# Editing a Minibinder Against a Bacterial ArsR Family Regulator, One Variant at a Time

The target is an ArsR family transcriptional regulator from Bacteria.

Target sequence: MLETIFGSKNRERVLQFILANNEGYAKEIADFYATSLDPIQKQLEKLELGGVLVSKNVGRTRLFFFNPRYAFLNELKALLEKARSYYSPEEIERLTMRRKRPRRAGKPL

Starting binder sequence: QLMAQLEAIVERGLEDPSISDEDVRRMLRAALQQAEAEERGGRPPSPEEQRAFRRFREMFIDTLLDFAELMAAHQ

A model of the two together, with the target as the first chain:
């Protein structure tokens, strides 16, 4: 019961982080939200298994990003943006301004 | 249009206590499956497409219902 509640929270956290940053790996997401690594890793794995995310190894890091072939990707992003509209301006700024230059990402198509 | 339809289904489930959580999920599945079929334009899905879309639907439904619960708590 408590795991389900925290699981839902961590699903939103992971998805909002990746929406704002285009990518993410487990440790940086867990550190950003000041929470445990294992639940964040579990959510990333569930989302990849469910087809929402894909991952690739970049050096020692397993980097997750949205699966461009996820059928409902546009709808998911719209949902995440609507949910984010309820955040305080301070929370939005923290989430969207944490990096000012792009991270070295995987190659484009 | 699809999101508006999905949101209406969730709202009905919240407003009508005779509609179970499983009823809501079933209605959401039907709406998503219809959108998939329209996108295929009459082409039948391969077995691999069927399996992938089942995963996509279930993950989206779980996410939508989690967010609806959180957003309702703010409203």
């Amino acid at each position: 019961m408590l795991e389900t509640i925290f699981g839902s929270k961590n699903r939103e956290r992971v998805l909002q982080f990746i929406l704002a940053n285009n990518e993410g790996y487990a440790k940086e997401i867990a550190d950003f939200y000041a929470t445990s690594l294992d639940p964040i890793q579990k959510q990333l794995e569930k989302l990849e298994l469910g087809g929402v995310l894909v991952s690739k190894n970049v050096g020692r890091t397993r980097l997750f990003f949205f699966n461009p072939r996820y059928a409902f990707l546009n709808e998911l992003k719209a949902l995440l943006e609507k949910a984010r509209s309820y955040y305080s301006p301070e929370e939005i700024e923290r989430l969207t301004m944490r990096r000012k230059r792009p991270r070295r990402a995987g190659k484009p198509l | 249009q699809l999101m508006a339809q999905l949101e209406a289904i969730v709202e009905r489930g919240l407003e009508d206590p005779s509609i179970s959580d499983e009823d809501v999920r079933r209605m959401l599945r039907a709406a998503l499956q219809q959108a998939e079929a329209e996108e295929r334009g009459g082409r039948p899905p391969s077995p691999e497409e069927q399996r992938a879309f089942r995963r996509f639907r279930e993950m989206f439904i779980d996410t939508l219902l989690d967010f609806a619960e959180l957003m309702a708590a703010h409203q």

The structures and the changes in binding described here are what a computational model predicts; none of them was measured.

## 1. F60L, M71S and Q75R

The starting design was the first to serve as the best design so far. In its third helix, binder F60 lay against target F72, E75 and L76, and its backbone hydrogen-bonded to target Y70. Further along, M71 covered target K82 and Y86, while Q75, in the loop after the helix, only grazed Y86. The variant replaced an aromatic ring with a smaller nonpolar chain, a long nonpolar chain with a short polar one, and a neutral residue with a positive one.

Given F60L, M71S and Q75R together, the model would expect binding that is greatly diminished, so the starting design stayed in place. It found no reliable placement for the variant, so no new contacts can be read. Less nonpolar surface at 60 and 71 may have contributed, but the three effects cannot be separated.

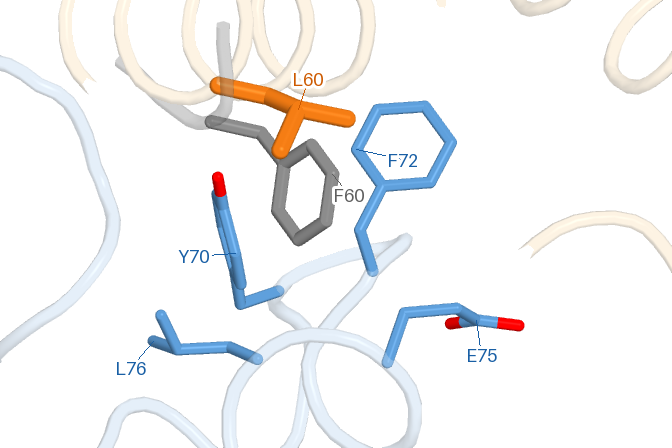
F60L, with the variant laid onto the earlier design's pose: the old side chain is gray, the new one orange, and target residues Y70, F72, E75 and L76 are blue. Throughout, dashed lines are the polar contacts of just the one model drawn; the text goes by what most predictions agree on, which may be fewer bonds.

## 2. D62L

Binder D62, also in the third helix, sat at the edge of the interface and made only slight contact with target R11. The edit exchanged its negative charge for a nonpolar side chain.

Put simply, D62L was predicted to make this binder stick to the target just as before, and the best design so far was kept. L62 made the same slight contact with R11. A side chain that touches so little probably has little to lose.

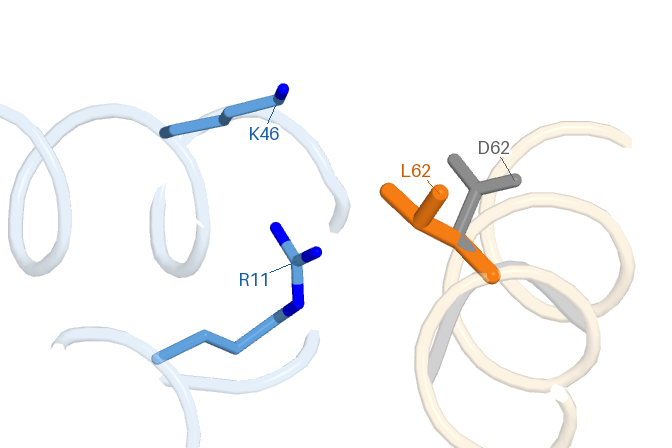
D62L beside target residues R11 and K46.

## 3. D66R

One helical turn further on, binder D66 hydrogen-bonded to target S8 and formed a salt bridge with target R11. The edit put a positive charge where the negative one had been.

Mutant: D66R; predicted classification: strongly affinity-reducing. The best design so far was unchanged. The model gave no trustworthy pose for the variant. The likely reason is charge: an arginine cannot form D66's salt bridge with R11, and the two positive side chains would tend to repel.

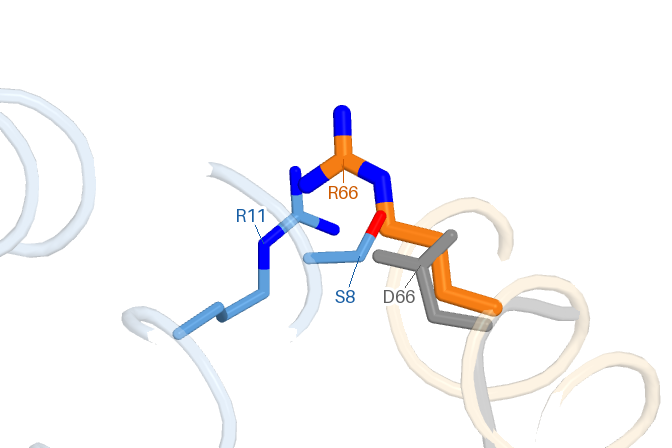
D66R, with the variant laid onto the earlier design's pose, near target residues S8 and R11.

## 4. L32M

Binder L32, in the second helix, rested against target F72. Methionine is also nonpolar, but longer and more flexible.

The L32M variant was predicted to engage the target less strongly than the best design so far, which therefore stayed. M32 still lay against F72, and binder L2 now reached F72 as well. These contacts do not explain the loss.

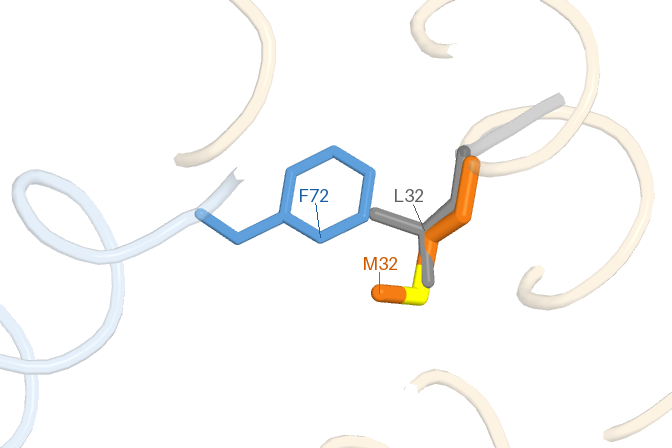
L32M against target residue F72.

## 5. L2S

Binder L2, near the start of the first helix, covered part of target E75. Serine is smaller and polar.

Comment attached to L2S: seems to hurt predicted binding badly. The edit was not carried forward. No dependable pose emerged, so the new contacts are unknown. Since this was a single edit, the predicted loss belongs to position 2, and the missing nonpolar bulk is a plausible cause.

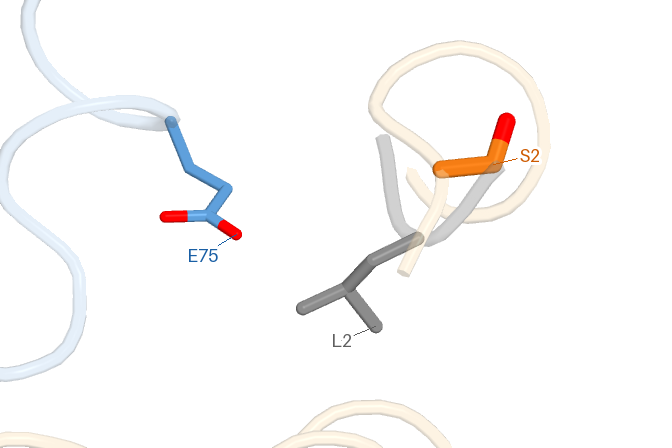
L2S near target residue E75.

## 6. T63Y, L64I and M71V

Three positions in the third helix changed together. Binder T63 touched target R11, L64 touched target L79, and M71 covered K82 and Y86. The variant brought in a large aromatic residue, a branched relative of leucine, and a shorter nonpolar chain.

T63Y, L64I and M71V, taken together, likely disfavor complex formation strongly, according to the model. The best design so far remained. Y63 gained a broad nonpolar contact with target L15, L76, L79 and L80, but I64 now only brushed L79 and V71 held no lasting contact. Elsewhere, F60 lost its backbone hydrogen bond to Y70, and D66 lost its packing against S8. The new tyrosine contacts evidently did not make up for the rest, though no single edit can be blamed.

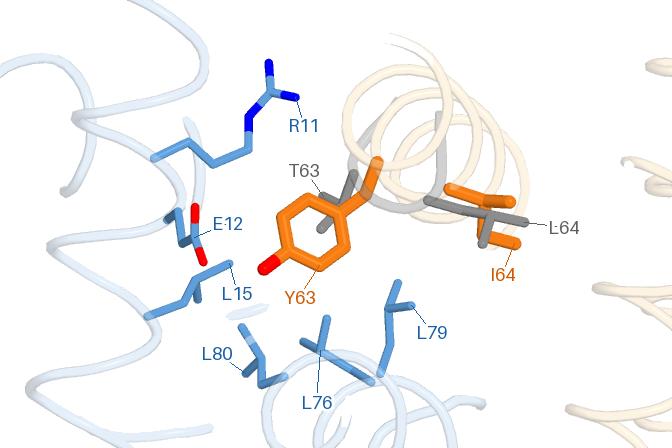
T63Y and L64I among target residues R11, E12, L15, L76, L79 and L80.

## 7. E7R, F53Y and L70M

Binder E7, in the first helix, formed a salt bridge with target K82. In the third helix, F53 sat on target A71, and L70 lightly touched target E12. The variant reversed the charge at 7, added a hydroxyl to the ring at 53, and swapped one nonpolar chain for another at 70.

Given E7R, F53Y and L70M, the model would expect binding that is much diminished, and the best design so far stood. No reliable pose was available. Setting an arginine near K82 in place of a glutamate would turn attraction into repulsion, which may be part of the answer.

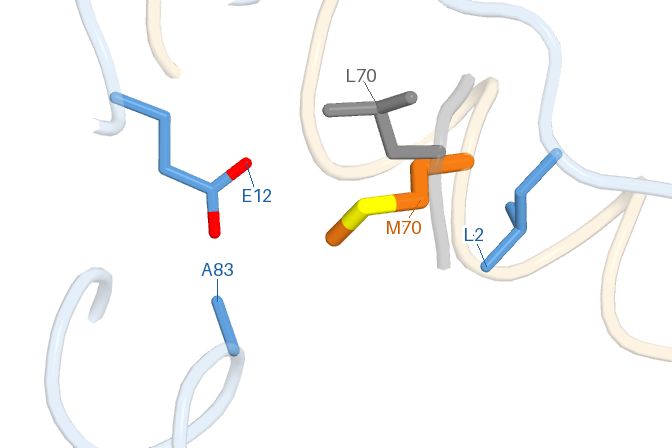
L70M near target residues E12 and A83, with L2, also a target residue, in view.

## 8. E36N and F67K

Binder E36, in the second helix, lay along target F72. Binder F67, in the third, filled a largely nonpolar patch made by target E12, L79, L80 and A83. The variant gave 36 a neutral amide and 67 a positively charged chain.

Put simply, E36N and F67K together were predicted to make this binder stick to the target far less tightly. Neither was kept. The model could not place the variant with confidence. A charged lysine is a poor match for the leucines and alanine that F67 had covered, although E36N may also have played a part.

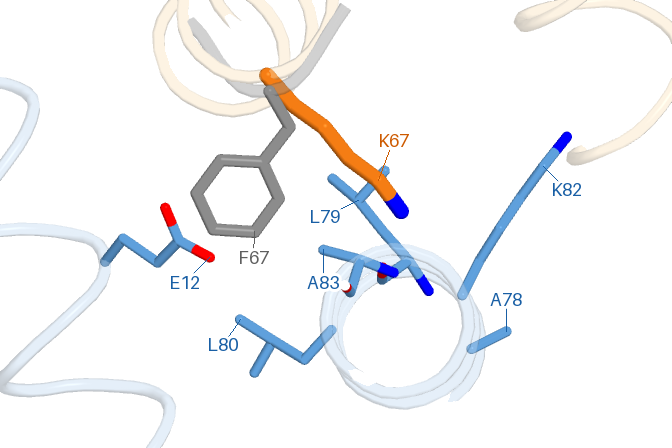
F67K, with the variant laid onto the earlier design's pose, near target residues E12, A78, L79, L80, K82 and A83.

## 9. L32F and F53M

Here binder L32, resting on target F72, became an aromatic residue, while binder F53, resting on target A71, lost its ring for a flexible nonpolar chain.

Mutant: L32F and F53M; predicted classification: strongly affinity-reducing. The best design so far was retained. With no confident placement, the contacts cannot say which edit mattered more. Both kept a nonpolar side chain, so polarity alone does not account for the result.

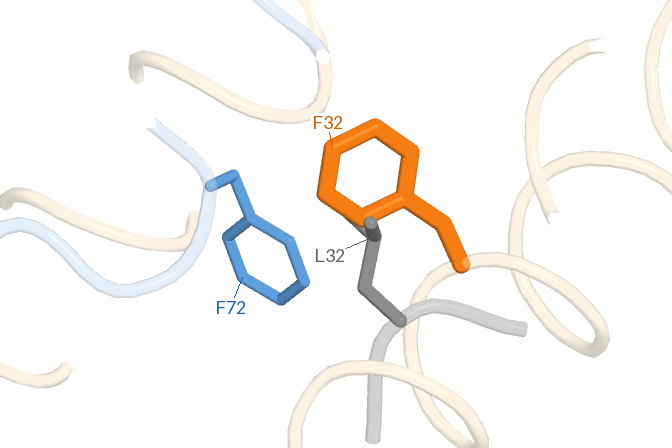
L32F near target residue F72.

## 10. E36I and F60N

Binder E36 and F60 both touched target F72; F60 also reached E75 and L76 and hydrogen-bonded through its backbone to Y70. The variant made 36 nonpolar and 60 small and polar.

The E36I and F60N variant was predicted to engage the target much less strongly than the best design so far, which was left as it was. Again no pose could be trusted. Asparagine offers little nonpolar surface to F72 and L76, a likely contributor, but E36I changed at the same time.

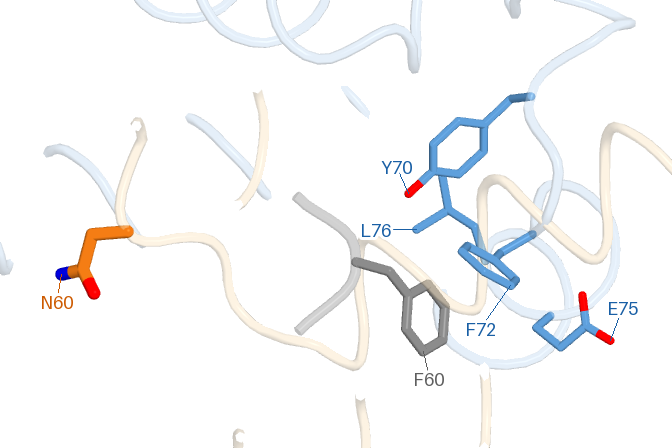
F60N, with the variant laid onto the earlier design's pose, near target residues Y70, F72, E75 and L76.

## 11. F53H

This variant changed only binder F53, which sat against target A71. Histidine keeps a ring, but a smaller and more polar one.

Comment attached to F53H: seems to hurt predicted binding severely. The best design so far kept its phenylalanine. H53 held no lasting contact with the target. Losing the nonpolar contact with A71 is the simplest explanation.

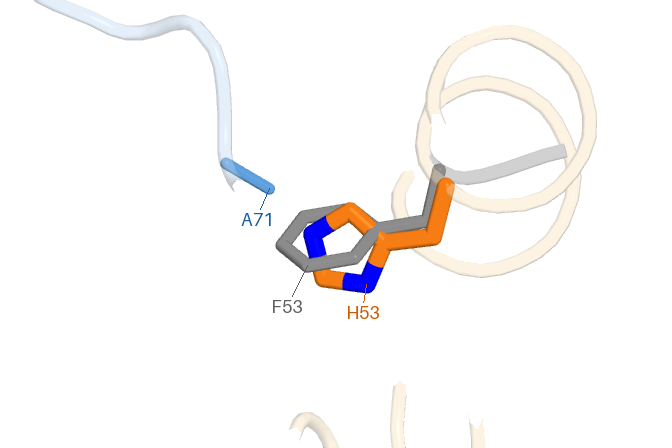
F53H near target residue A71.

## 12. T63A and F67V

Binder T63 touched target R11, and binder F67 covered E12, L79, L80 and A83. Both edits trimmed the side chain, and both new residues were nonpolar.

T63A and F67V together likely disfavor complex formation, the model suggested, and the best design so far stayed. The binder shifted on the target. A63 met target F6, and V67 met L79, K82 and A83. L2 and A35 gained contact with F72, and E39 with A71. But R55 lost its hydrogen bond to the backbone of L49, while F56 lost its backbone hydrogen bond to Y70 and its contact with G51. Those lost contacts may outweigh the gains.

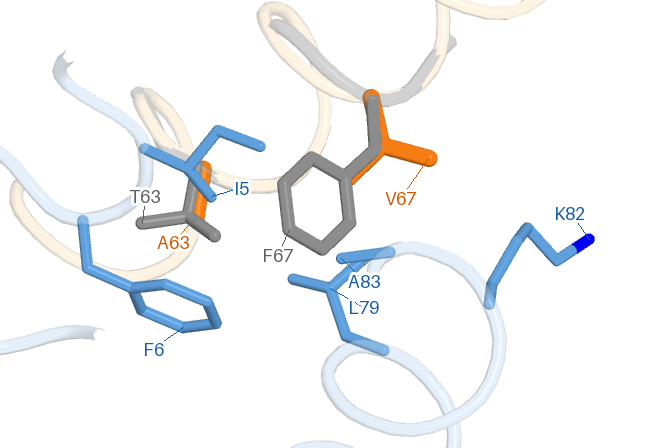
F67V and T63A, with the old binder laid onto the new pose, near target residues I5, F6, L79, K82 and A83.

## 13. A52Q and F56Q

Binder A52, early in the third helix, had no lasting target contact. One turn on, F56 lay over target G51, Y70, A71 and F72, with a backbone hydrogen bond to Y70. The variant placed a glutamine at each position.

Given A52Q and F56Q, the model would expect binding that is improved, so this variant became the best design so far. Q52 still held no lasting contact. Q56 kept the backbone hydrogen bond and the contacts with Y70 and F72, and its side chain added a hydrogen bond to the backbone of A71. An amide can pair with exposed backbone as a phenylalanine ring cannot, which may explain the gain, though A52Q was not tested apart.

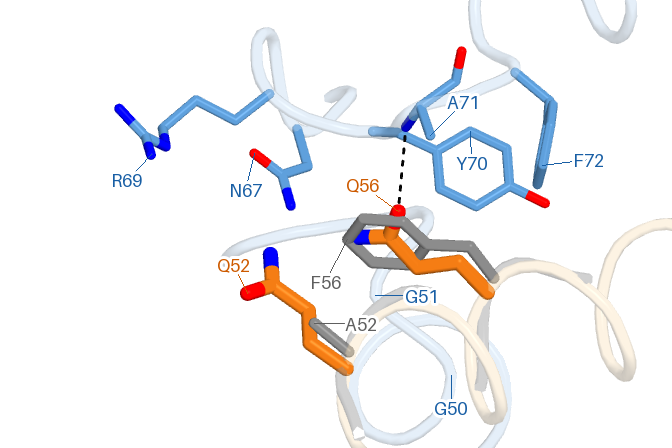
F56Q and A52Q near target residues G50, G51, N67, R69, Y70, A71 and F72.

## 14. L2I, F60Y and F67H

Binder L2 touched target E75, F60 sat among F72, E75 and L76, and F67 covered E12, L79, L80 and A83. The variant brought a branched nonpolar residue to 2, a hydroxyl to the ring at 60, and a more polar ring to 67.

Put simply, L2I, F60Y and F67H together were predicted to make this binder stick to the target far less tightly. None was carried forward. I2 barely met E75. Y60 kept its predecessor's contacts and added L79, and H67 hydrogen-bonded to E12 but no longer covered L80. T63 also lost its contact and hydrogen bond with R11. The contacts do not account for so large a drop.

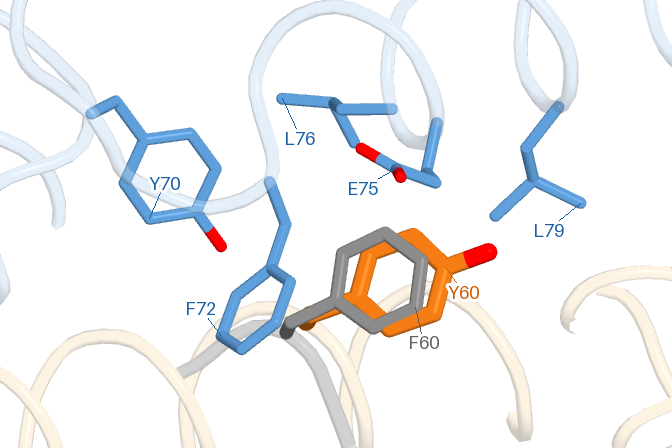
F60Y near target residues Y70, F72, E75, L76 and L79.

## 15. D66R

This edit had been tried on the starting design; now it was made on the one carrying Q52 and Q56. Binder D66 still hydrogen-bonded to target S8 and formed a salt bridge with target R11.

Mutant: D66R; predicted classification: affinity-enhancing. The variant became the best design so far. R66 hydrogen-bonded to S8 and to the backbone of T4, despite lying close to the like-charged R11. Meanwhile, binder D62 formed a salt bridge with R11, and M59 touched it too. D62 may have offset the repulsion, but the contacts do not show why the same edit fared so differently before.

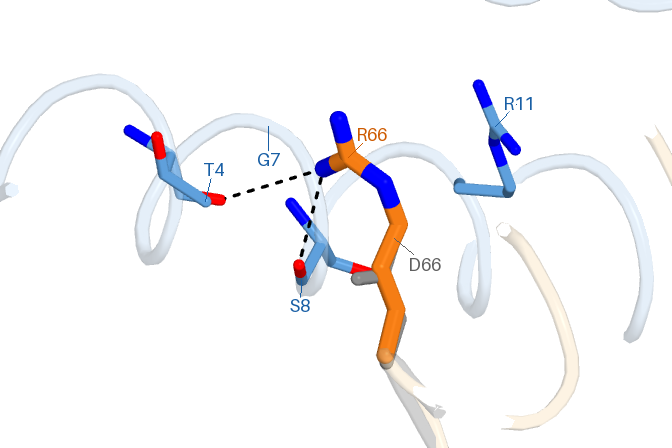
D66R near target residues T4, G7, S8 and R11.

## 16. D21E, F67V and M71E

Binder D21, in the second helix, had no lasting target contact. F67 touched target R11, E12, L79 and L80, and M71 touched A83 and Y86. The variant lengthened an acidic side chain at 21, trimmed 67 to valine, and made 71 negatively charged.

The D21E, F67V and M71E variant was predicted to engage the target more strongly than the best design so far, and it took that place. The binder shifted again. V67 met L79, K82 and A83, and E71 met K82 and Y86. L2 moved from E75 to F72, A35 reached F72, and E39 reached A71, while L32 left F72 and E7 lost its salt bridge with K82. A negative charge at 71 suits nearby K82, a plausible help, but the three edits were not separated.

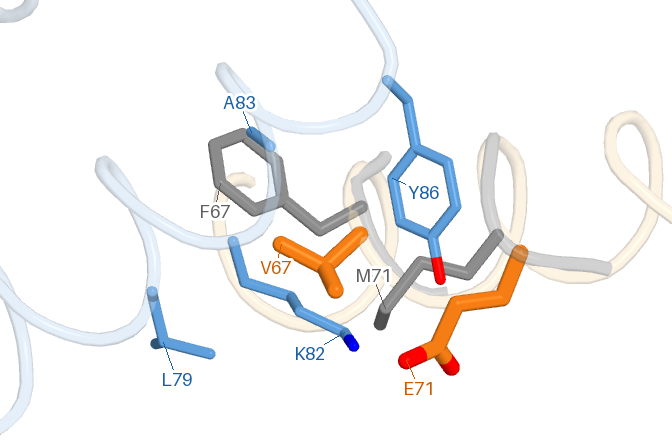
F67V and M71E, with the old binder laid onto the new pose, near target residues L79, K82, A83 and Y86.

## 17. Q56N

In the shifted pose, binder Q56 hydrogen-bonded to the backbone of target G50 and touched G50 and Y70. Asparagine carries the same amide on a shorter chain.

Comment attached to Q56N: seems not to matter for predicted binding. The best design so far kept Q56. N56 retained the hydrogen bond and the contact with Y70, while E39 lost contact with F72 and Q52 with G51. The preserved amide probably explains why so little changed.

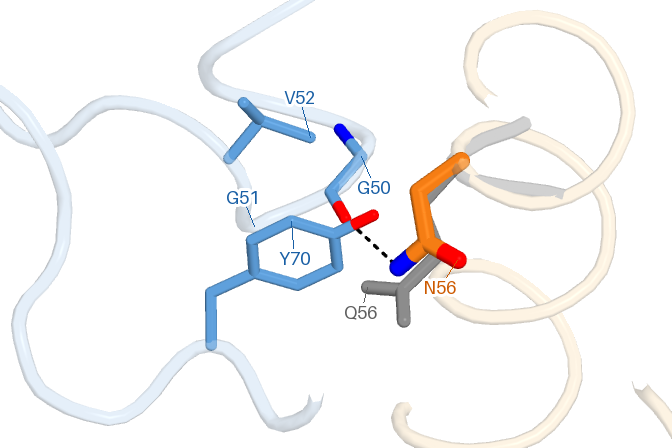
Q56N near target residues G50, G51, V52 and Y70.

## The final design

The best design overall was the variant from trial 16, carrying A52Q, F56Q, D66R, D21E, F67V and M71E. It was predicted to bind far better than the starting design.

Final binder sequence: QLMAQLEAIVERGLEDPSISEEDVRRMLRAALQQAEAEERGGRPPSPEEQRQFRRQREMFIDTLLRVAELEAAHQ

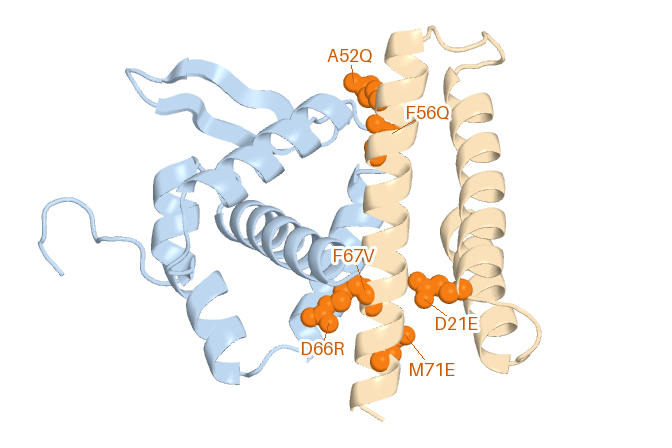
The whole final complex, with the target pale blue, the binder pale orange, and the side chains that differ from the start shown as orange spheres.

## What this target wants from a binder

The predictions favor a nonpolar core facing target F72, L76 and L79. Binder L2, F60 and L64 help supply it, and M59 adds to it beside V52. L2 is best left as leucine: serine alone was costly. Every change at F60 came with a large predicted loss, though always alongside other edits. L32 and F53 also look worth keeping, as L32M and F53H each did harm alone, although neither position is a main contact in the final pose.

Near target G50 and Y70, position 56 favors an amide, glutamine or asparagine, that can hydrogen-bond to the backbone. Position 67, facing L79 and A83, appears to need a nonpolar side chain. Lysine and histidine appeared only in poor variants, while valine's fortunes depended on its companions.

Charge should be matched locally. In the final pose, binder D62 pairs with target R11, R66 with E12, and E71 lies near K82. What to avoid is polar replacement in the nonpolar core, and the assumption that an edit's effect is fixed: D66R was predicted to hurt one design and help another, so edits deserve retesting when the surroundings change.